Target, a hydrolase-like protein from Orpheovirus IHUMI-LCC2: MADRRLITDETDLHDINIVVVVKDVNKLEEDGFTIDRKIAGSIVCQPPKGYTRKHLVQDDNIIRYQTPTYINKN

Starting nanobody binder, numbered sequentially along the chain: QVQLQESGGGLVQAGGSLRLSCAASGYSVSTYINGWYRQAPGKEREFVAAIYPNGLLNYADSVKGRFTISRDNAKNTVYLQMNSLKPEDTAVYYCAAYDLSYGIKEYWGQGTQVTVSS

This is the structural model for those sequences.
């Protein structure tokens, strides 16, 4: 494994794959998410710049989510 | 090494019930997304149910209200309770697990046959 850093509520999730269940897939794209594929009936996507776990908690379009525990260094 | 082993499949009459088990090793079922898929002959594999690490659940529309996914962390096992079974539920059922630690890594069991007779 590479070096690992914990994802916190303040971590910018830009370019990190997260897993979400949403009310409206079109809103996800309008909000600047990049959709990759589906797993477990959920959408794998990458959030826009500046999007954090705090935004996930507050986003009415997001029914369920899972972020990774760690990120790799760039 | 992650391993998944399904059990509990078999032949059942329509309207009946079965419980599938997925015994997991090499990870804790509380830390990955765990799920069930199925594949009927001549059809694409389709999503059935999933349980997230935080305990939230996701179901395909075709099974909502009839199937229940659960887990037992002490036994490191994921279950699929299937009630009110229909012939169209006939398929090979696969257990799957997804590790999101550094991207997405997926693991699959070998499958267990469920046959629902009319």
């Amino acid at each position: 494994m590479a070096d690992r850093r914990l994802i916190t509520d303040e971590t910018d999730l830009h370019d990190i794959n997260i897993v979400v269940v949403v009310k409206d897939v079109n809103k996800l794209e309008e909000d600047g998410f990049t959709i990759d594929r589906k797993i477990a009936g959920s959408i794998v996507c990458q959030p826009p710049k500046g999007y954090t776990r705090k935004h996930l908690v507050q986003d009415d379009n997001i029914i369920r989510y899972q972020t990774p525990t760690y990120i790799n260094k760039n | 090494q992650v391993q998944l082993q399904e059990s509990g499949g078999g032949l059942v009459q329509a309207g009946g019930s079965l419980r599938l088990s997925c015994a997991a090793s090499g990870y804790s079922v509380s830390t990955y997304i765990n799920g069930w898929y199925r594949q009927a002959p001549g059809k694409e594999r389709e999503f059935v149910a999933a349980i997230y690490p935080n305990g939230l659940l996701n179901y395909a529309d075709s099974v909502k209200g009839r199937f229940t996914i659960s887990r037992d962390n002490a036994k490191n096992t994921v279950y699929l309770q299937m009630n009110s079974l229909k012939p169209e539920d006939t398929a090979v059922y696969y257990c799957a697990a997804y590790d999101l630690s550094y991207g997405i890594k997926e693991y699959w069991g070998q499958g267990t046959q469920v046959t629902v007779s009319s």

All structures and binding changes described here were computational predictions, not observations.

## Mutant 1: Y98A+S101F

In the binder's CDR3, Y98 rested on target I39, while S101 grazed target P68, T69 and Y70. Modeling suggested that, upon Y98A+S101F, the binder lost affinity. No reliable pose emerged, and the starting design remained the baseline. Alanine may have left I39 uncovered, or phenylalanine may have crowded the target loop.

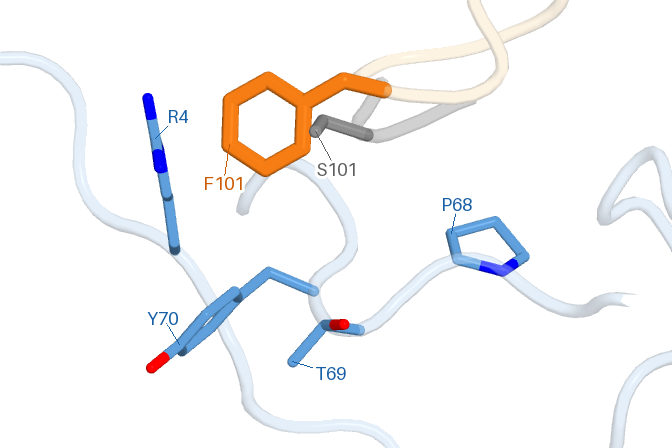
S101F near target P68, T69 and Y70, with the old side chain gray, the new one orange and target residues blue. Dashes in these pictures mark polar contacts in a single prediction; the description keeps to bonds found in a majority of the models.

## Mutant 2: I33Y+N54Y

I33 in CDR1 lay against target V19, and N54 in CDR2 had no stable partner. The binder carrying I33Y+N54Y was predicted to underperform the baseline. Its placement was uncertain, perhaps because tyrosine was too bulky beside V19, though either substitution could have been responsible.

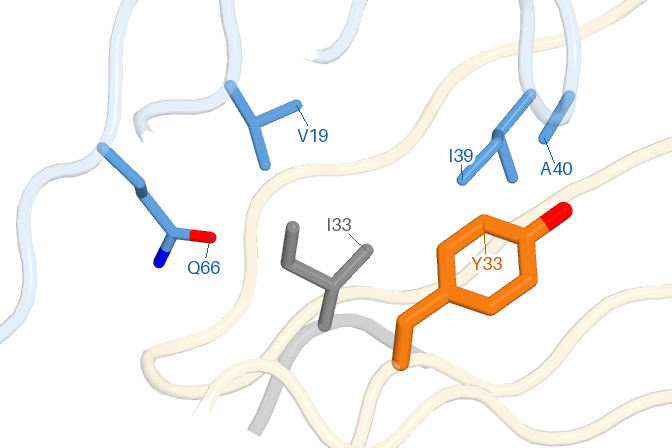
I33Y beside target V19, I39, A40 and Q66.

## Mutant 3: L100M

L100 in CDR3 packed against target strand residues V19 and Q66. For the L100M variant, predicted binding improved, making it the baseline. Methionine kept those contacts, reached target T67 and P68, and formed a backbone-to-backbone hydrogen bond with target T69. Its longer, unbranched side chain probably let CDR3 settle against this loop.

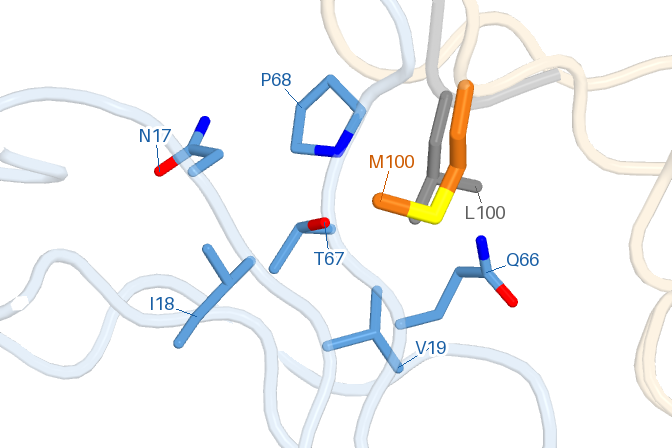
L100M among target V19, Q66, T67 and P68.

## Mutant 4: I104Y

I104 in CDR3 sat on target I39 and V44. Introduced into this binder, I104Y was a large setback for computed binding. The model found no convincing pose, suggesting that this hydrophobic patch could not accommodate a long aromatic side chain with a polar tip.

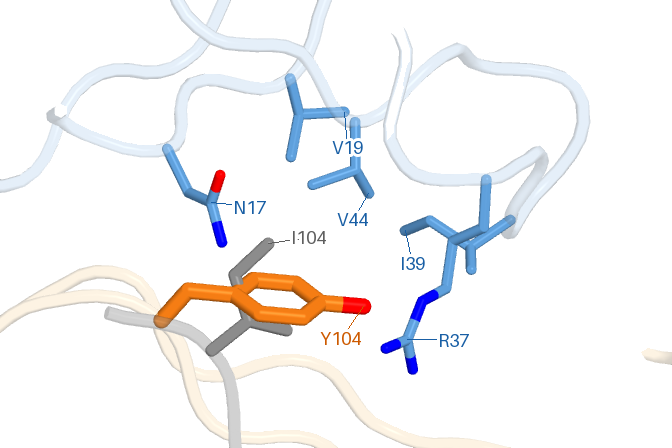
I104Y near target R37, I39 and V44.

## Mutant 5: Y98S+S101I

Binder Y98 covered target I39, and S101 now shared a backbone hydrogen bond with target Y70. With Y98S+S101I, the modeled interaction was strongly disfavored. No dependable pose remained. As in mutant 1, losing the ring at 98 and adding hydrophobic bulk at 101 were both plausible causes.

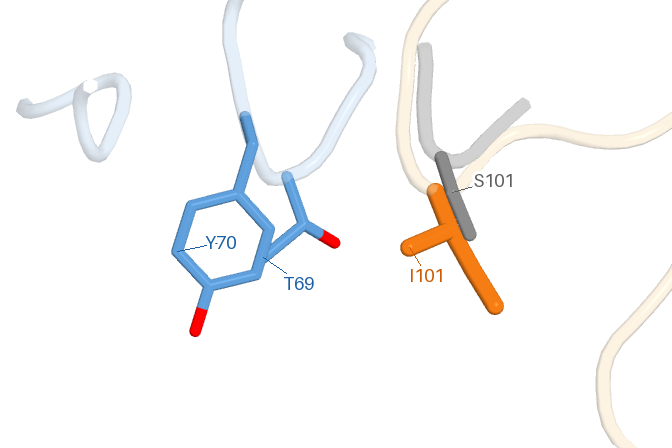
S101I beside target T69 and Y70.

## Mutant 6: Y98F+M100L

Binder Y98 contacted target I39, while M100 spanned target V19 and Q66 through T69. Modeling suggested that Y98F+M100L lowered affinity. Phenylalanine still met I39, but leucine held only V19, and binder S101 and Y102 lost their contacts with target Y70. New packing of binder I33 on target V19 and binder I104 on target R37, plus a salt bridge from binder E106 to R37, did not compensate. Given mutant 3, losing methionine was the likelier cause.

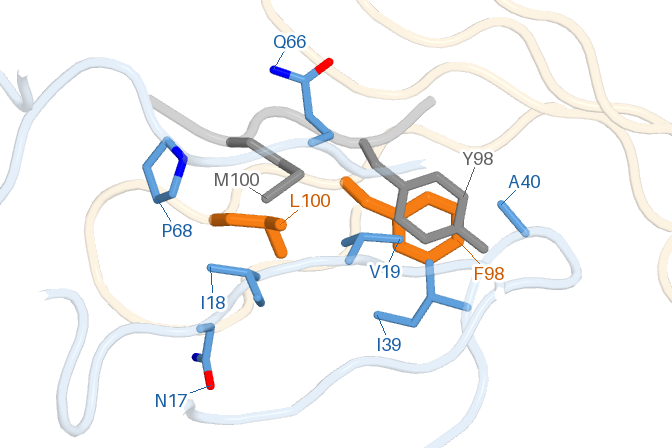
Y98F and M100L near target V19, I39, Q66 and P68.

## Mutant 7: L56G+N58D

In CDR2, L56 leaned on target R64, and N58 hydrogen-bonded to the backbone of target A40 and G41. The L56G+N58D binder was expected to bind less well than the baseline. It could not be placed with confidence. Glycine offers no side chain for packing, and aspartate lacks asparagine's hydrogen-bond donor, so either might have loosened CDR2.

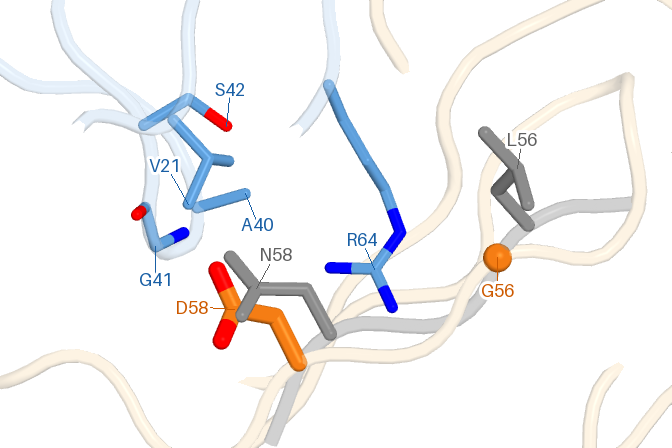
L56G and N58D near target A40, G41 and R64.

## Mutant 8: S101T+Y102V

Binder S101 bonded to the backbone of target Y70, and Y102 packed against target Y70 and N72. For S101T+Y102V, computed binding improved, and the pair entered the baseline. T101 made backbone hydrogen bonds with target T69 and Y70 and also packed on Y70, while V102 only brushed target R4, Y70 and N72. Threonine's branching may have favored an extended backbone, although the two substitutions were not separated.

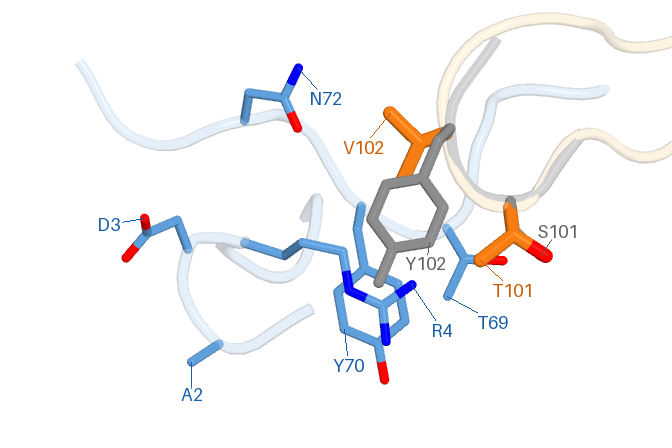
S101T and Y102V beside target R4, T69, Y70 and N72.

## Mutant 9: N58Y+I104P

Binder N58 bonded to the backbone of target A40 and G41, and I104 touched target N17, I39 and V44. Together, N58Y+I104P were a major predicted setback for binding. No credible pose was obtained. Tyrosine may have overfilled a tight polar site, while proline may have distorted CDR3.

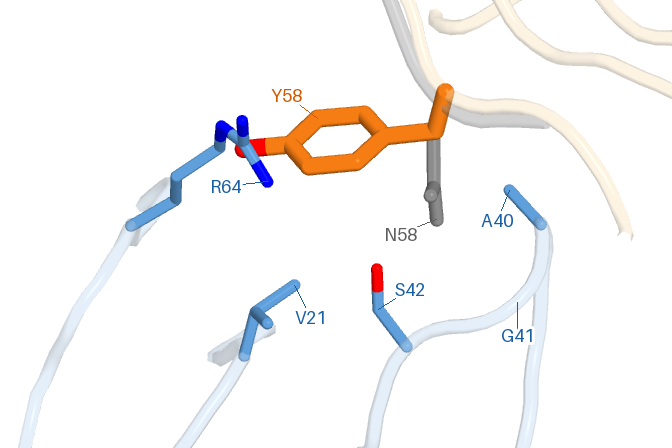
N58Y laid onto the earlier design's pose, near target A40, G41 and S42.

## Mutant 10: L56N+Y98W

Binder L56 packed against target R64, and Y98 against target I39. With L56N+Y98W, the interaction was predicted to be favored, and both joined the baseline. N56 still rested on R64, while W98 covered target A40 as well as I39. The broader ring was a plausible source of the gain, but asparagine may also have suited the polar arginine.

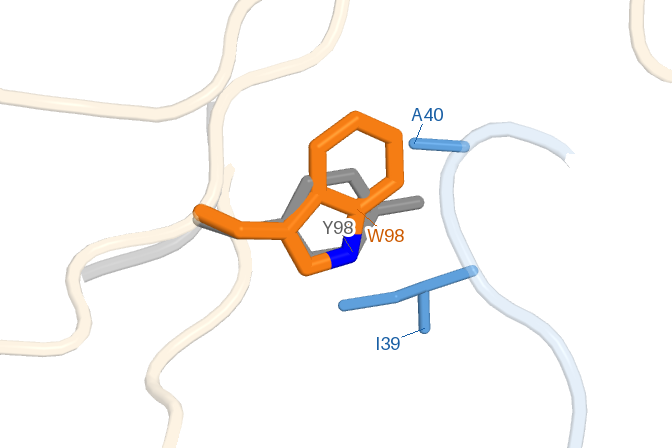
Y98W against target I39 and A40.

## Mutant 11: T101V+G103I

Binder T101 paired with the backbone of target T69 and Y70, and G103 lightly touched target P68 and Y70. Modeling suggested that, upon T101V+G103I, affinity fell sharply. V101 lost that pairing and I103 found no steady partner. Binder M100 gained contact with target I18 but lost its bond to T69. Since valine is branched like threonine, the loop may have needed the hydroxyl at 101 or glycine's flexibility at 103.

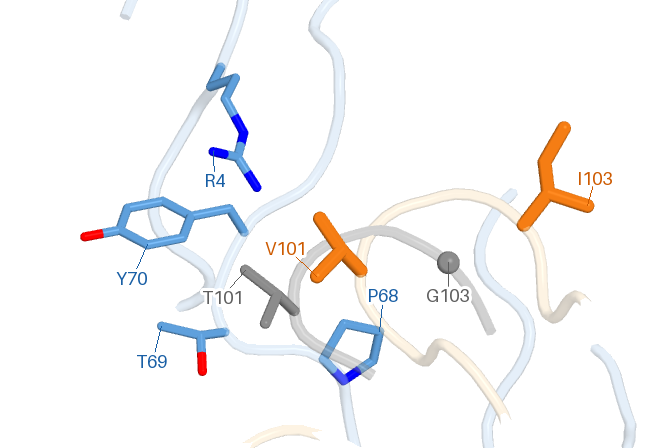
T101V and G103I near target R4, P68, T69 and Y70.

## Mutant 12: L57V+V102R

L57 in CDR2 skimmed target R64, and binder V102 now packed against target R4. The binder carrying L57V+V102R was predicted to fall far short of the baseline. V57 still skimmed R64, but R102 brought a positive charge close to R4. Binder I33 gained packing on target V19, while M100 and T101 lost their backbone bonds to target T69. Charge repulsion probably displaced CDR3.

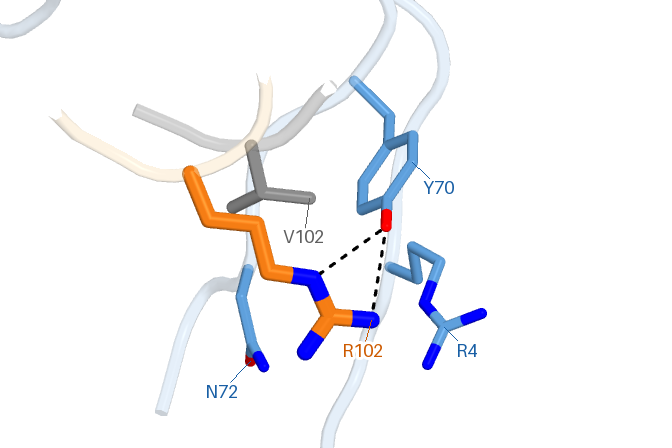
V102R near target R4, Y70 and N72.

## Mutant 13: M100L+T101S

Binder M100 and T101 together held the target from Q66 to Y70, with M100 also on target V19. For M100L+T101S, modeled binding deteriorated greatly. Leucine retained only V19 and Q66, serine merely grazed target P68, Y70 and I71, and the backbone bonds at both positions vanished. These side chains apparently helped align the main chain for pairing.

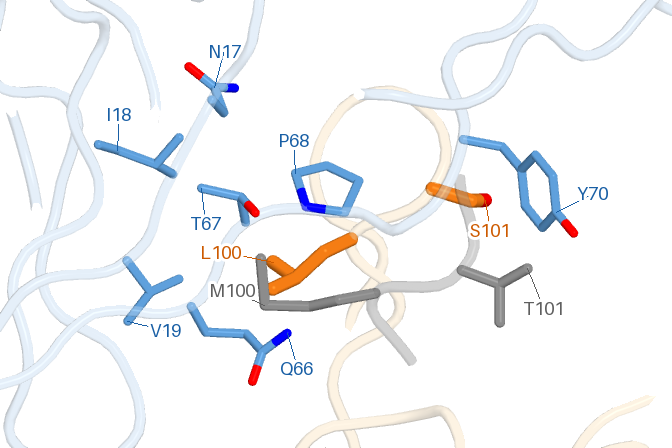
M100L and T101S near target V19, Q66, P68 and Y70.

## Mutant 14: T101S+V102Y

Binder T101 bonded to target T69 and Y70, and V102 touched target R4. Reversing mutant 8 through T101S+V102Y was a setback for predicted binding. Y102 hydrogen-bonded to R4 and packed against it and target Y70 and N72, but S101 kept only the backbone bond to Y70. Threonine's close fit seemed to be worth more than tyrosine's added contacts.

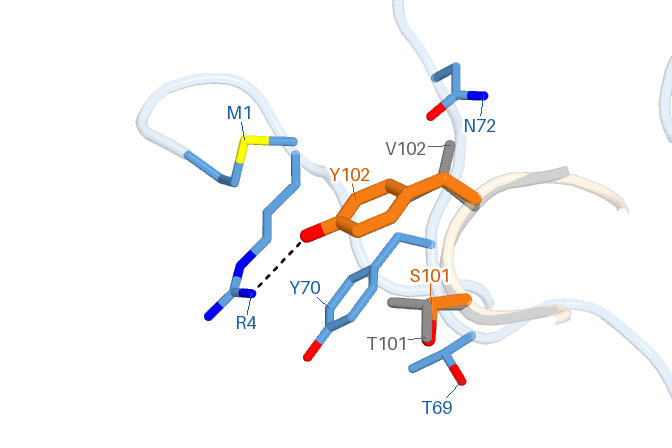
T101S and V102Y beside target R4, T69, Y70 and N72.

## Mutant 15: L57V+E106S

Binder L57 had only glancing contact with target R64, as did E106 with target I39. With L57V+E106S, the computed interaction was essentially unaffected, and the baseline stood. V57 made a backbone hydrogen bond to R64, and S106 had no lasting contact. Both side chains appeared peripheral, which pointed to V102R as the main liability in mutant 12.

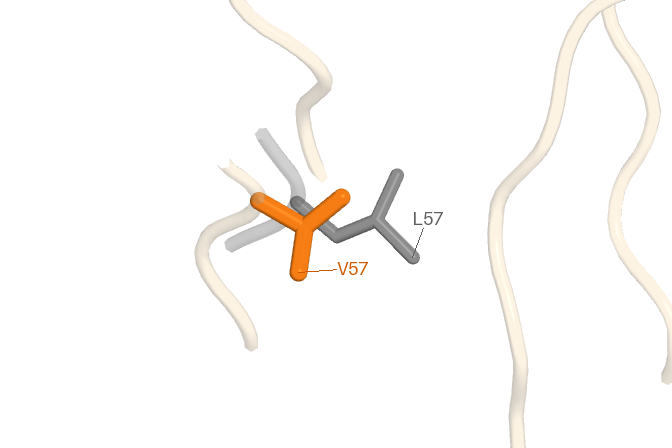
L57V, with no target residue close enough to be drawn.

## Mutant 16: N58H+I104V

Binder N58 bonded to the backbone of target A40 and G41, while I104 packed on target I39 and V44. Modeling suggested that N58H+I104V cost the binder much of its affinity. Histidine packed against target V21 and G41 and kept the G41 bond, but lost the one to A40. Valine, a carbon shorter, only brushed isoleucine's former patch. Both sites probably demanded a precise fit.

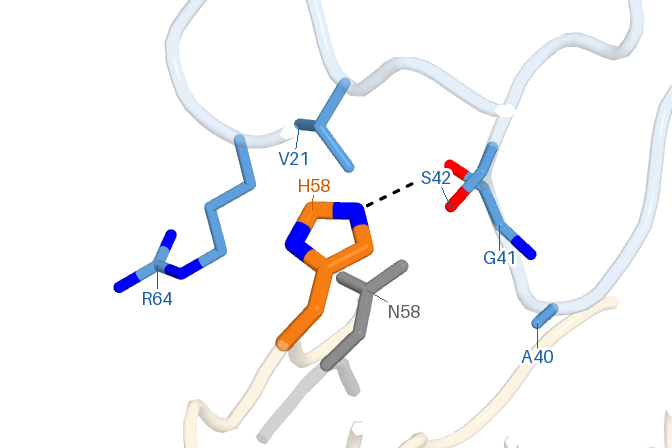
N58H near target V21, A40 and G41.

## Mutant 17: Y32W+K105L

Neither Y32 in CDR1 nor K105 in CDR3 touched the target consistently. The binder carrying Y32W+K105L was predicted to outperform the baseline and replaced it. The new residues made no steady contact either, but binder I33 now packed on target Q66, and binder Y52 gained a hydrogen bond to the backbone of target A40. The effect may have been indirect, through loop shape; the contacts did not establish a cause.

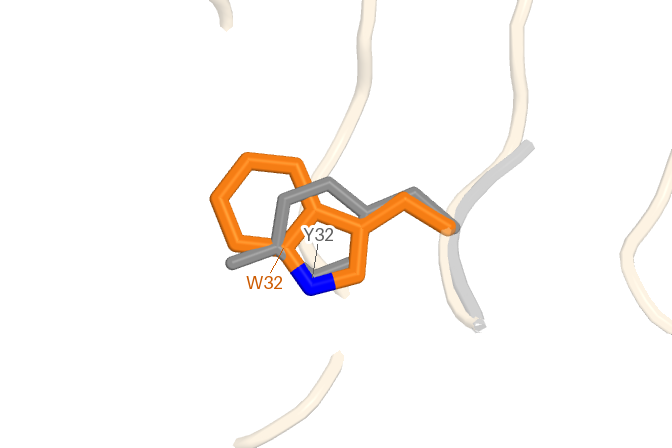
Y32W, with no target residue near enough to be drawn.

## Mutant 18: Y52V+I104V

Y52 in CDR2 hydrogen-bonded to target S42 and the backbone of target A40, and binder I104 lay on target I39 and V44. For Y52V+I104V, predicted binding deteriorated, so neither was kept. V52 lost steady contact, and V104 only grazed target N17, V19, R37 and I39. Both valines were probably too short, and position 52 also lost its hydroxyl.

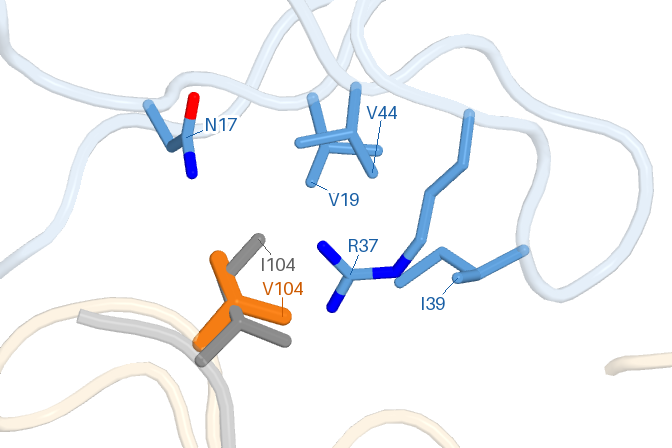
I104V near target V19, R37, I39 and V44.

## What the predictions favored

The best design was mutant 17, which carried Y32W+L56N+Y98W+L100M+S101T+Y102V+K105L. It had a confidently modeled interface and far better predicted binding than the starting design.

Final sequence: QVQLQESGGGLVQAGGSLRLSCAASGYSVSTWINGWYRQAPGKEREFVAAIYPNGNLNYADSVKGRFTISRDNAKNTVYLQMNSLKPEDTAVYYCAAWDMTVGILEYWGQGTQVTVSS

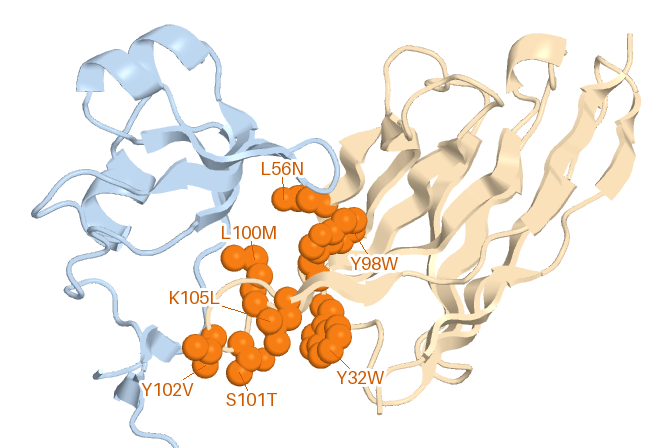
The final complex, with the target pale blue, the binder pale orange and side chains that differ from the start as orange spheres.

Along target Q66 to Y70, the predictions favored flexible methionine at binder position 100 and threonine at 101, which supported backbone pairing. Around target I39, they favored a large aromatic at 98 and isoleucine at 104. At target A40, G41 and S42, they favored hydrogen bonding from binder Y52 and N58, accompanied by the untested framework contacts of Y37, F47 and A50. Binder positions 57 and 106 appeared tolerant.

The changes to avoid, mostly inferred from paired substitutions, were positive charge at binder position 102 beside target R4, leucine at 100, purely hydrophobic residues at 101, small residues at 98, and replacement of Y52, N58 or I104.